The surface that the nanobody covered in this exercise lay on a ribosomal-protein-alanine N-acetyltransferase from Bacteroidota. It consisted of a long loop with both acidic and nonpolar side chains, a neighbouring strand, and parts of the surrounding loops and helices.

Target sequence: MNLPPYDKFPEIDSETIILREIQDDDIKDVVEISFYDAMPALTVENAKEMQDRINLDYQNGSSIHWGIANKQTNQIMGTLGYYRGFDHGIGELGCVLKSEFYGKGFMTTAMKLAAEFGINYMVLQK

Starting nanobody: QVQLQESGGGLVQAGGSLRLSCAASGSVSSIDSMGWYRQAPGKQREFVAISYGDELYYAGSVKGRFTISRDNAKNTVYLQMNSLEPEDTAVYYCNVIRRYFMYWGQGTQVTVSA

Predicted structure:
């Protein structure tokens, strides 16, 4: 298997979205979709702390999380990733969109891209 | 996949009460968190109340006036809103977290007139 962390954070794109690293500038835009251990963020500071924990998990090789960004505007529409490590070659995906982006195929597209990355690049058995 | 449907919103005079409901359907086993947020025109969406495990959380502005409760058999969360004030006017959104997925409802309008 080829597991995180990587030398360069892998961006994954399609015609409509790009899965990219969540940056500090994104935090104010992701508060409403931030959670850790199934507890949602209550403040911007919470969301920042949660993102810091997620980044540490990536560095420890137990997760990889992307922002789901609009390809034209770079606006974050949601987040997605593998959360619970990769024991036995199994990756478990999660995804959330801001409610204003529901019903436009973005979640389906994002989950397909991440699953393909997991199978083809990370070599998960899934 | 989880679908959420809010109901119970409407118009009410200041001092009145409303009870919001949000029913979750689809893949609803093992829901971890259910709660309510709200968004007034021109403002950011803000936390109102959350049920997380055995814990309940309330925003300071609603504590003592609003009560969150759940019916786990129906996968439904409720928000009893008492002593409503005009500043409670907003679209109220249901929020559910199950494992690594977060879901939002479409929202229900609450309008509190003076």
């Amino acid at each position: 298997m080829n597991l995180p962390p990587y030398d360069k954070f892998p961006e994954i794109d399609s015609e409509t979205i790009i899965l990219r690293e969540i940056q500090d500038d994104d935090i104010k835009d992701v508060v409403e979709i931030s959670f850790y251990d199934a507890m949602p963020a209550l403040t911007v500071e919470n969301a920042k702390e949660m993102q810091d924990r997620i980044n540490l998990d990536y560095q420890n090789g137990s997760s990889i999380h992307w922002g789901i960004a609009n390809k034209q505007t770079n606006q974050i529409m949601g987040t997605l990733g593998y959360y619970r490590g990769f024991d036995h070659g199994i990756g478990e995906l999660g995804c959330v969109l801001k409610s204003e982006f529901y019903g436009k195929g973005f979640m389906t597209t994002a989950m397909k891209l991440a699953a393909e990355f997991g199978i083809n690049y990370m070599v998960l058995q899934k | 996949q989880v679908q959420l449907q809010e109901s119970g919103g409407g118009l009410v005079q200041a001092g009145g009460s409303l009870r919001l409901s949000c029913a979750a359907s689809g893949s609803v086993s093992s829901i971890d968190s259910m709660g309510w947020y709200r968004q007034a025109p021109g403002k950011q969406r803000e936390f109102v109340a959350i049920s997380y495990g055995d814990e309940l959380y309330y925003a300071g502005s609603v504590k003592g006036r609003f009560t969150i409760s759940r019916d786990n058999a129906k996968n439904t969360v409720y928000l009893q809103m008492n002593s409503l004030e005009p500043e409670d006017t907003a679209v109220y959104y249901c929020n559910v977290i199950r494992r690594y997925f977060m879901y939002w409802g479409q929202g229900t309008q609450v309008t509190v007139s003076a």

All structures and outcomes here were computed predictions, and none was confirmed by experiment. Residues were numbered sequentially along each chain, without an antibody numbering scheme. Edits always refer to the binder, whose three variable loops are CDR1, CDR2 and CDR3.

The first mutant was I50T+Y100N, in CDR2 and CDR3. The old residues had no assignable contacts, because the starting design could not be placed reliably on the target. According to the prediction, the mutant bound better, and it became the best design so far. T50 rested on target P40. N100 lay against target Y83, E92 and G94, hydrogen bonded to R84 and E92, and paired its backbone with that of C95. A small amide can donate and accept hydrogen bonds, which plausibly suited this charged spot, although neither edit was tested alone.

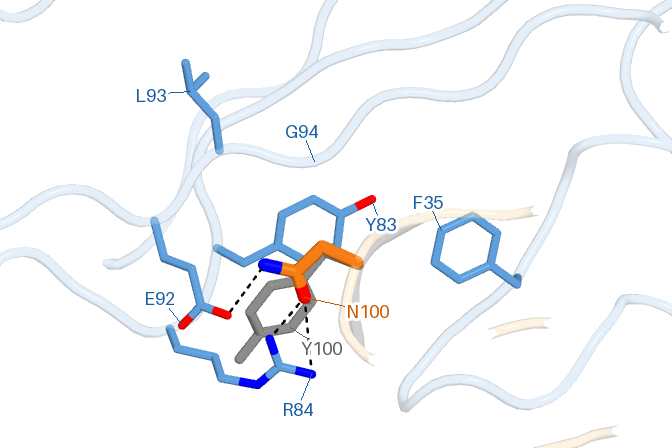
Y100N near target Y83, R84 and E92, with the old side chain gray, the new one orange and target residues blue. In every panel, a dashed line is a polar contact in that particular model; the text follows the consensus of the predictions, so the two can differ.

In S33A+F101W, the old CDR1 serine had hydrogen bonded to the backbone of target A38, and the CDR3 phenylalanine had packed against target G94, C95 and M111. The predicted result was an improvement, and both edits were carried forward. A33 only grazed target A38 and P40, and binder N100 lost some packing. W101, however, kept the phenylalanine's partners and added both packing and a backbone hydrogen bond at target L93. The larger ring and its NH offered a likely explanation, though the gain belonged to the pair.

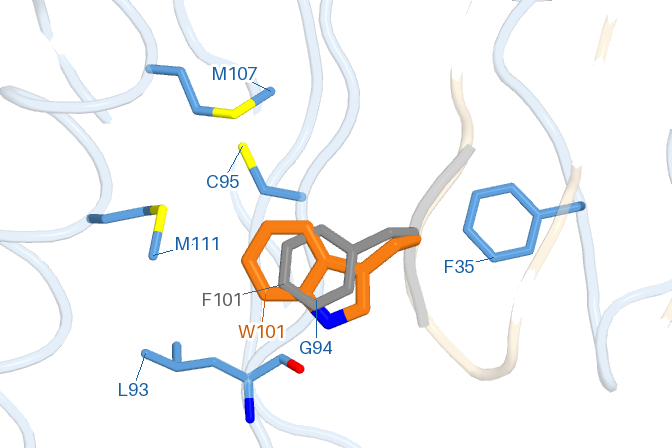
F101W beside target L93, G94, C95 and M111.

Next came Y52R+R99L. Y52, in CDR2, had hydrogen bonded to the backbone of target D37 and leaned on A38 and M39. R99, in CDR3, had formed a salt bridge with target E92 while lying against the like-charged R84. The modelled complex bound less tightly than the best design so far. R52 reproduced the tyrosine's contacts, but L99 merely brushed target F35 and R84, and binder Y57 left target L42. The missing salt bridge was the most obvious suspect.

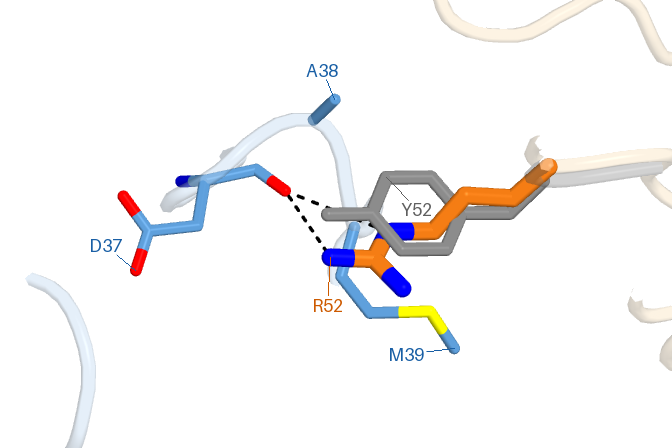
Y52R beside target D37, A38 and M39.

R99N changed only the arginine that had paired with target E92. The prediction had this mutant binding worse. N99 made just glancing contact with target F35 and A38. Apparently the attraction to E92 outweighed any repulsion from R84, and a short, neutral side chain could not replace it.

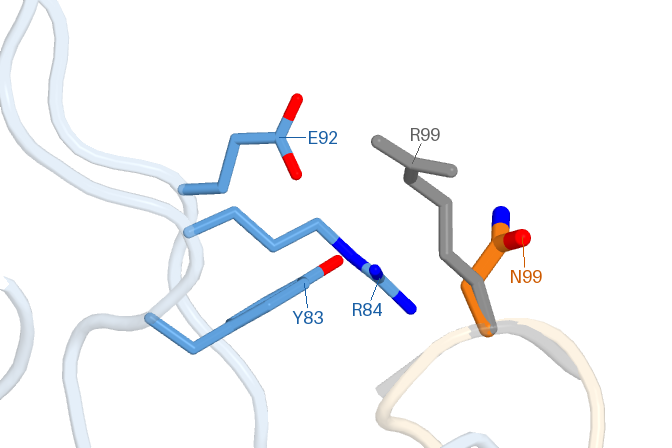
R99N near target Y83, R84 and E92.

Y57N replaced a CDR2 tyrosine that had packed against target M39 and L42. In the computation this was a large setback, leaving no dependable binding arrangement. Those two nonpolar side chains probably favored a ring over a small polar amide.

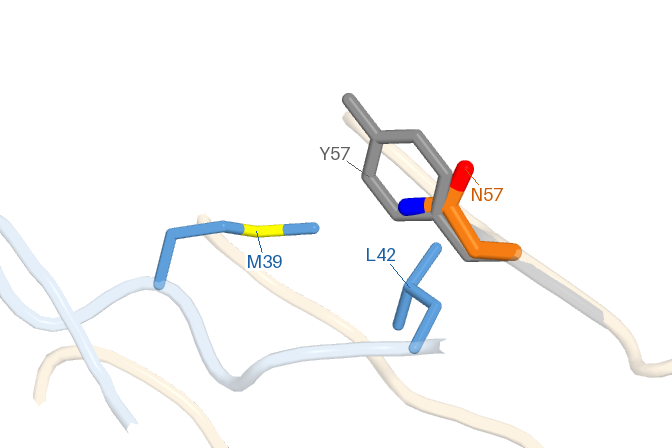
Y57N overlaid on the earlier design's pose, near target M39 and L42.

Y52G+I97L altered the tyrosine on target D37, A38 and M39, along with a CDR3 isoleucine that had sat against target F35, A38 and P40. The complex was expected to bind far less tightly, and its geometry became uncertain. Glycine removed a whole side chain and leucine moved a branch point, so either could have spoiled the fit to the long loop.

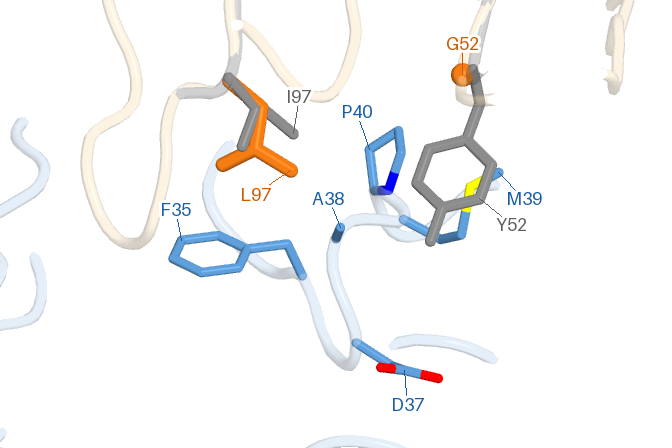
Y52G+I97L among target F35, D37, A38, M39 and P40.

Y52D+N100E put acids in place of that same tyrosine and of the asparagine bonded to target R84 and E92. Predicted binding was far worse, with no trustworthy placement. Each new carboxylate would have faced a target acid, D37 or E92, making repulsion a reasonable guess.

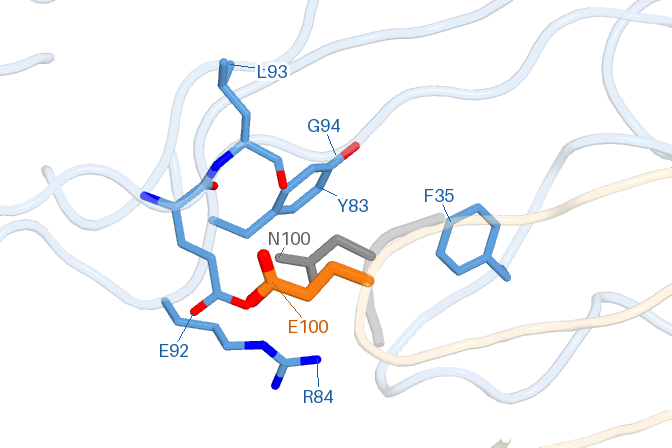
N100E overlaid on the earlier design's pose, near target Y83, R84 and E92.

Y52F+W101Y exchanged aromatics at two positions that had hydrogen bonded to the target backbone, at D37 and L93 respectively. The computed outcome was a large setback, and the nanobody had no settled position. Phenylalanine lacked the hydroxyl, while tyrosine replaced the indole with a smaller ring and a differently placed donor. Staying aromatic was evidently insufficient at one or both sites.

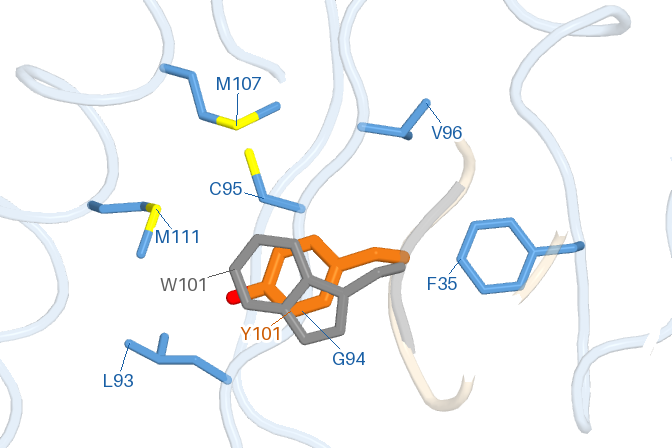
W101Y overlaid on the earlier design's pose, near target L93, G94, C95 and M111.

Y52H+W101F revisited those two backbone-bonding residues. The modelled complex bound less tightly than the best design so far. H52 still touched target M39 but bonded to the backbone of A38 instead of D37. F101 kept target G94, C95 and M111 while losing L93, and packing on target E92 passed from binder R99 to N100. Both smaller rings seemed to reach less of the surface.

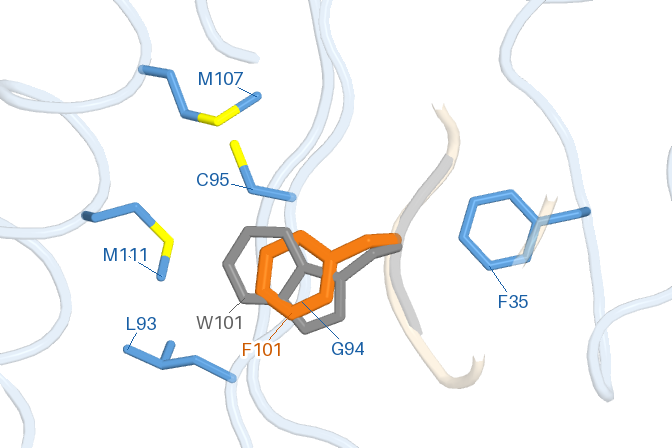
W101F beside target L93, G94, C95 and M111.

Y52D+Y57F changed both CDR2 tyrosines, which together had covered target D37, A38, M39 and L42. According to the prediction, this mutant bound far worse and could not be docked with confidence. It shared that fate with the earlier mutant containing Y52D, which cast suspicion on an acid near target D37 and left Y57F hard to judge.

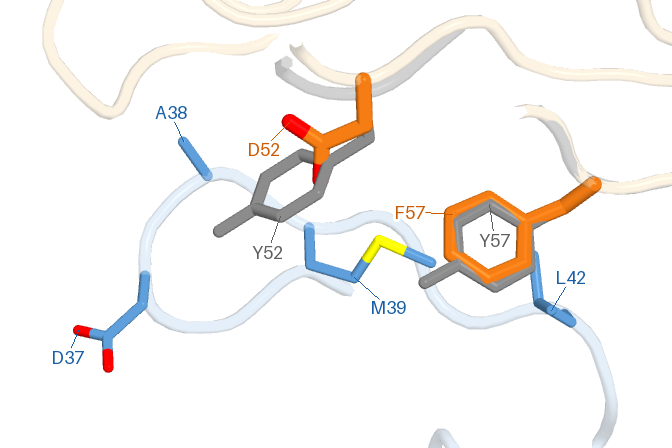
Y52D+Y57F overlaid on the earlier design's pose, near target D37, A38, M39 and L42.

Y52R+Y57G replaced the same tyrosines, both of which had leaned on target M39. The prediction amounted to a setback. R52 held target D37 and A38, but G57 made no lasting contact, so neither position covered M39, a likely cost. Binder F47 picked up target P40, while binder R99 lost packing on E92. The contacts did not explain why this mutant kept a defined pose when Y57N had not.

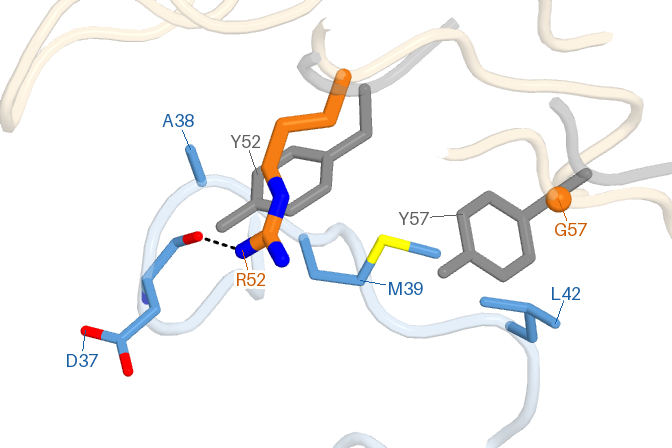
Y52R+Y57G near target D37, A38, M39 and L42.

In Y57H+Y103F, the first tyrosine had rested on target M39 and L42, and the second, in CDR3, had only skimmed target Y102. This complex was predicted to bind more tightly, so it became the best design so far. H57 and F103 had the same partners as their predecessors. Histidine preserved a flat ring over M39, but the contacts revealed neither the reason for the gain nor the edit responsible.

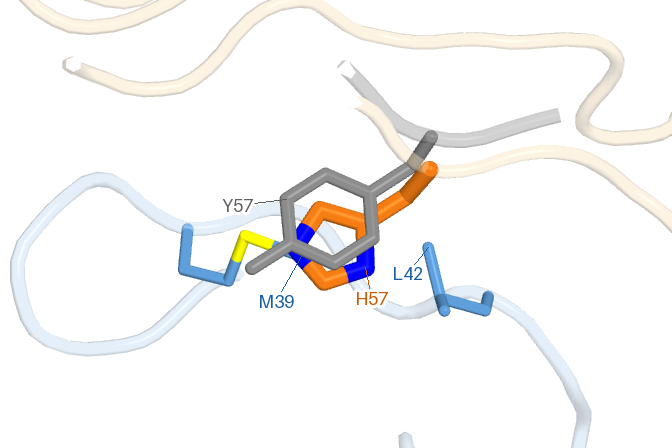
Y57H beside target M39 and L42.

N100R+M102N changed the asparagine bonded to target R84, E92 and C95, and a CDR3 methionine that had nestled against target I33, F35 and V96. The mutant bound far worse in the model, which found no convincing pose. Arginine may have crowded and repelled target R84, and asparagine was probably a poor match for the three nonpolar residues.

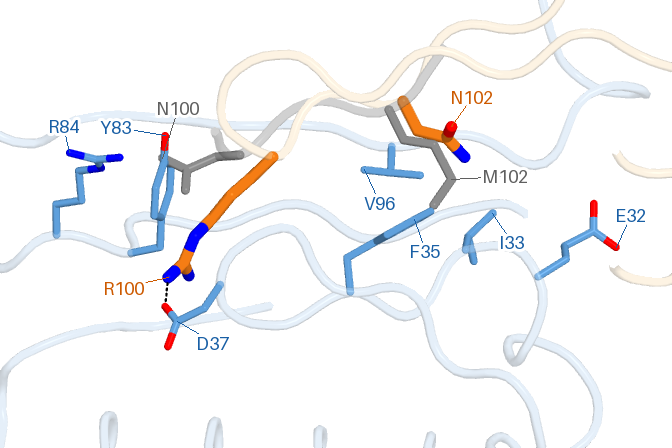
N100R+M102N among target I33, F35, R84 and V96.

Y52W+W101L enlarged the ring on target D37, A38 and M39 and removed the one on target L93, G94, C95 and M111. The predicted verdict was a large setback. W52 kept the tyrosine's contacts, whereas L101 scarcely reached target F35 and C95. Binder T50 gained target M39, but binder R99 lost packing on E92, and framework W104 lost its hydrogen bonds to target L97 and Y102. Removing the indole from position 101 may have loosened this whole stretch.

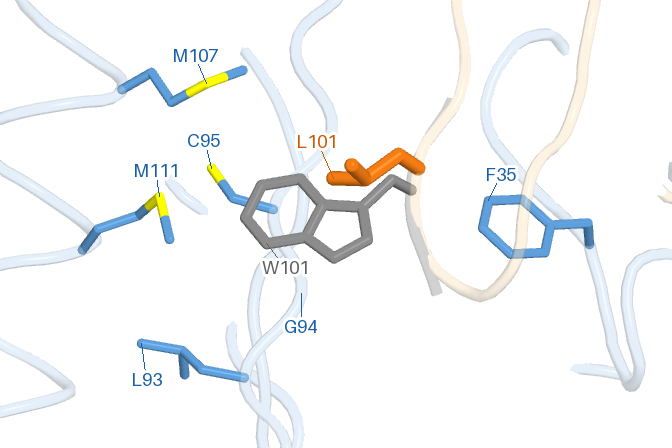
W101L near target F35, L93, C95 and M111.

G53R added a side chain at a CDR2 position that had made no consistent contact. The complex was computed to bind more tightly, and the edit was kept in the best design so far. R53 formed a salt bridge with target D37, while binder H57 let go of target L42. Since this edit stood alone, the new charge pair was the likely source of the gain.

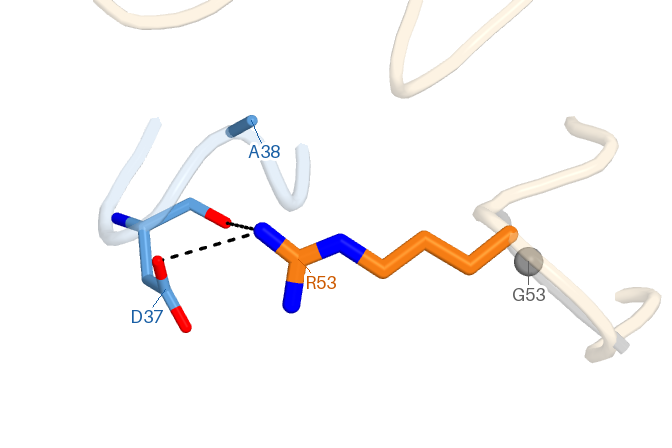
G53R beside target D37 and A38.

Y52S shortened the tyrosine that had bonded to the backbone of target D37 and covered A38 and M39. The prediction put its binding below that of the best design so far. S52 hydrogen bonded to the backbone of target A38 but packed against nothing, and binder R99 lost packing on E92. A hydroxyl without the tyrosine's bulk and reach was apparently not enough.

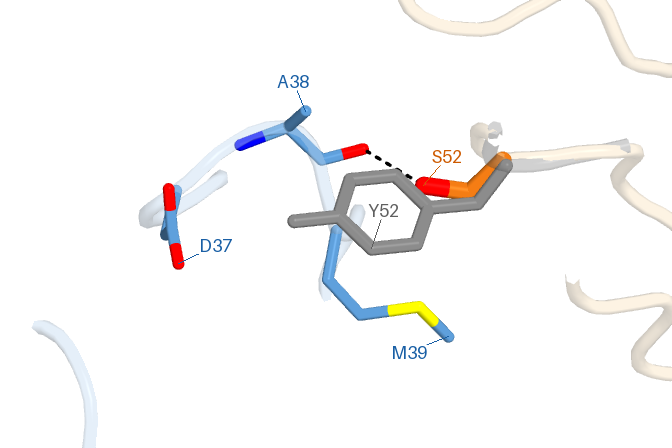
Y52S near target D37, A38 and M39.

D32T+F103L replaced a CDR1 aspartate lying against target A38 and the phenylalanine at the fringe of target Y102. The computed result was a large setback. Both new residues kept those contacts, so the local picture explained little. Elsewhere, binder W101 traded packing on target L93 for M107, and binder W104 lost its bond to target L97. Binder Y37 and N100 gained contacts with target A41 and E92 respectively, suggesting a wider shift in the fit.

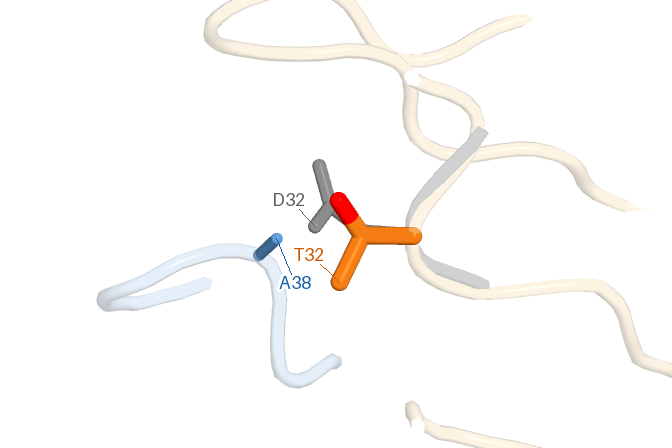
D32T beside target A38.

N100F+M102R again changed the asparagine bonded to target R84 and E92 and the methionine on target I33, F35 and V96. The complex was expected to bind far less tightly, and no reliable pose emerged. A nonpolar ring at a polar site and a charge at a nonpolar one could each have been responsible.

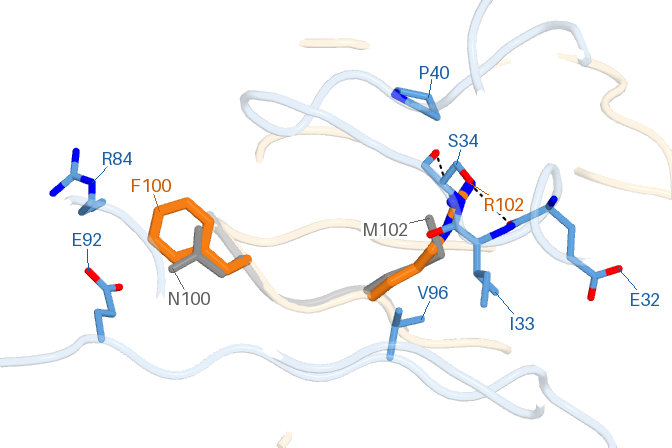
N100F+M102R among target I33, R84, E92 and V96.

S30G removed a CDR1 serine side chain that had no regular partner on the target. According to the prediction, the mutant bound about as well as the best design so far, and it was not adopted. G30 also made no lasting contact, as suited a position outside the interface.

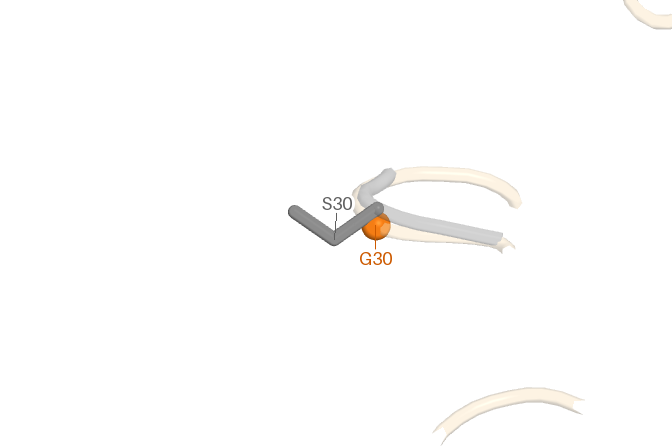
S30G, with no target residue near enough to be drawn.

The best design overall was therefore the G53R mutant, carrying S33A+I50T+G53R+Y57H+Y100N+F101W+Y103F. It was predicted to bind far better than the start, with a confidently modelled interface.

Final nanobody: QVQLQESGGGLVQAGGSLRLSCAASGSVSSIDAMGWYRQAPGKQREFVATSYRDELHYAGSVKGRFTISRDNAKNTVYLQMNSLEPEDTAVYYCNVIRRNWMFWGQGTQVTVSA

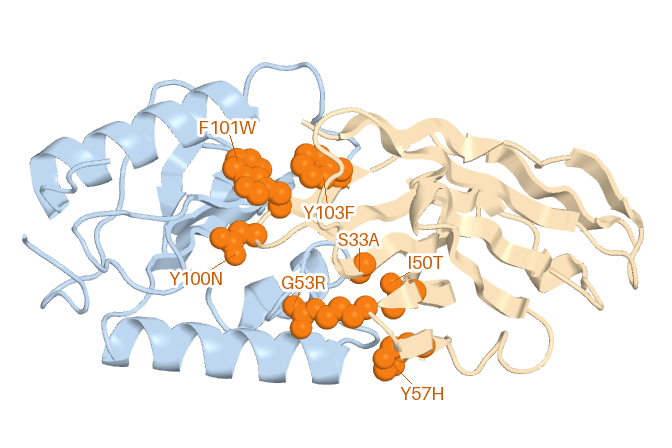
The final complex, with the target pale blue, the binder pale orange and the side chains that differ from the start as orange spheres.

Taken together, the predictions favored a CDR3 matched residue by residue to the target's strand and its surroundings. They favored arginine at binder position 99 for target E92, a small amide at 100 for target R84 and E92, and tryptophan at 101 for target L93 through C95 and M111. Nonpolar I97 and M102 flanked these, both touching target F35. The evidence for 97, 100, 101 and 102 came only from paired edits.

On the long loop, the predictions favored a large hydrogen bond donor such as tyrosine at binder position 52, arginine at 53 for target D37, and a ring such as histidine at 57 over target M39, with T50 on target P40. The binder's framework completed the interface: Y37, R45 and W104 lay against target E32, R45 and W104 made hydrogen bonds around target L97 to Y102, and F47 covered target L42.

The changes to avoid, by these predictions, were losing the charge at binder position 99 and placing small side chains at 52 or 57. Paired edits also argued against acids facing target D37 or E92, bulky residues at 100, shrinking W101, and polar residues at 102. Even the mild-looking D32T+F103L was strongly disfavored, so unchanged local contacts were no guarantee of unchanged predicted binding.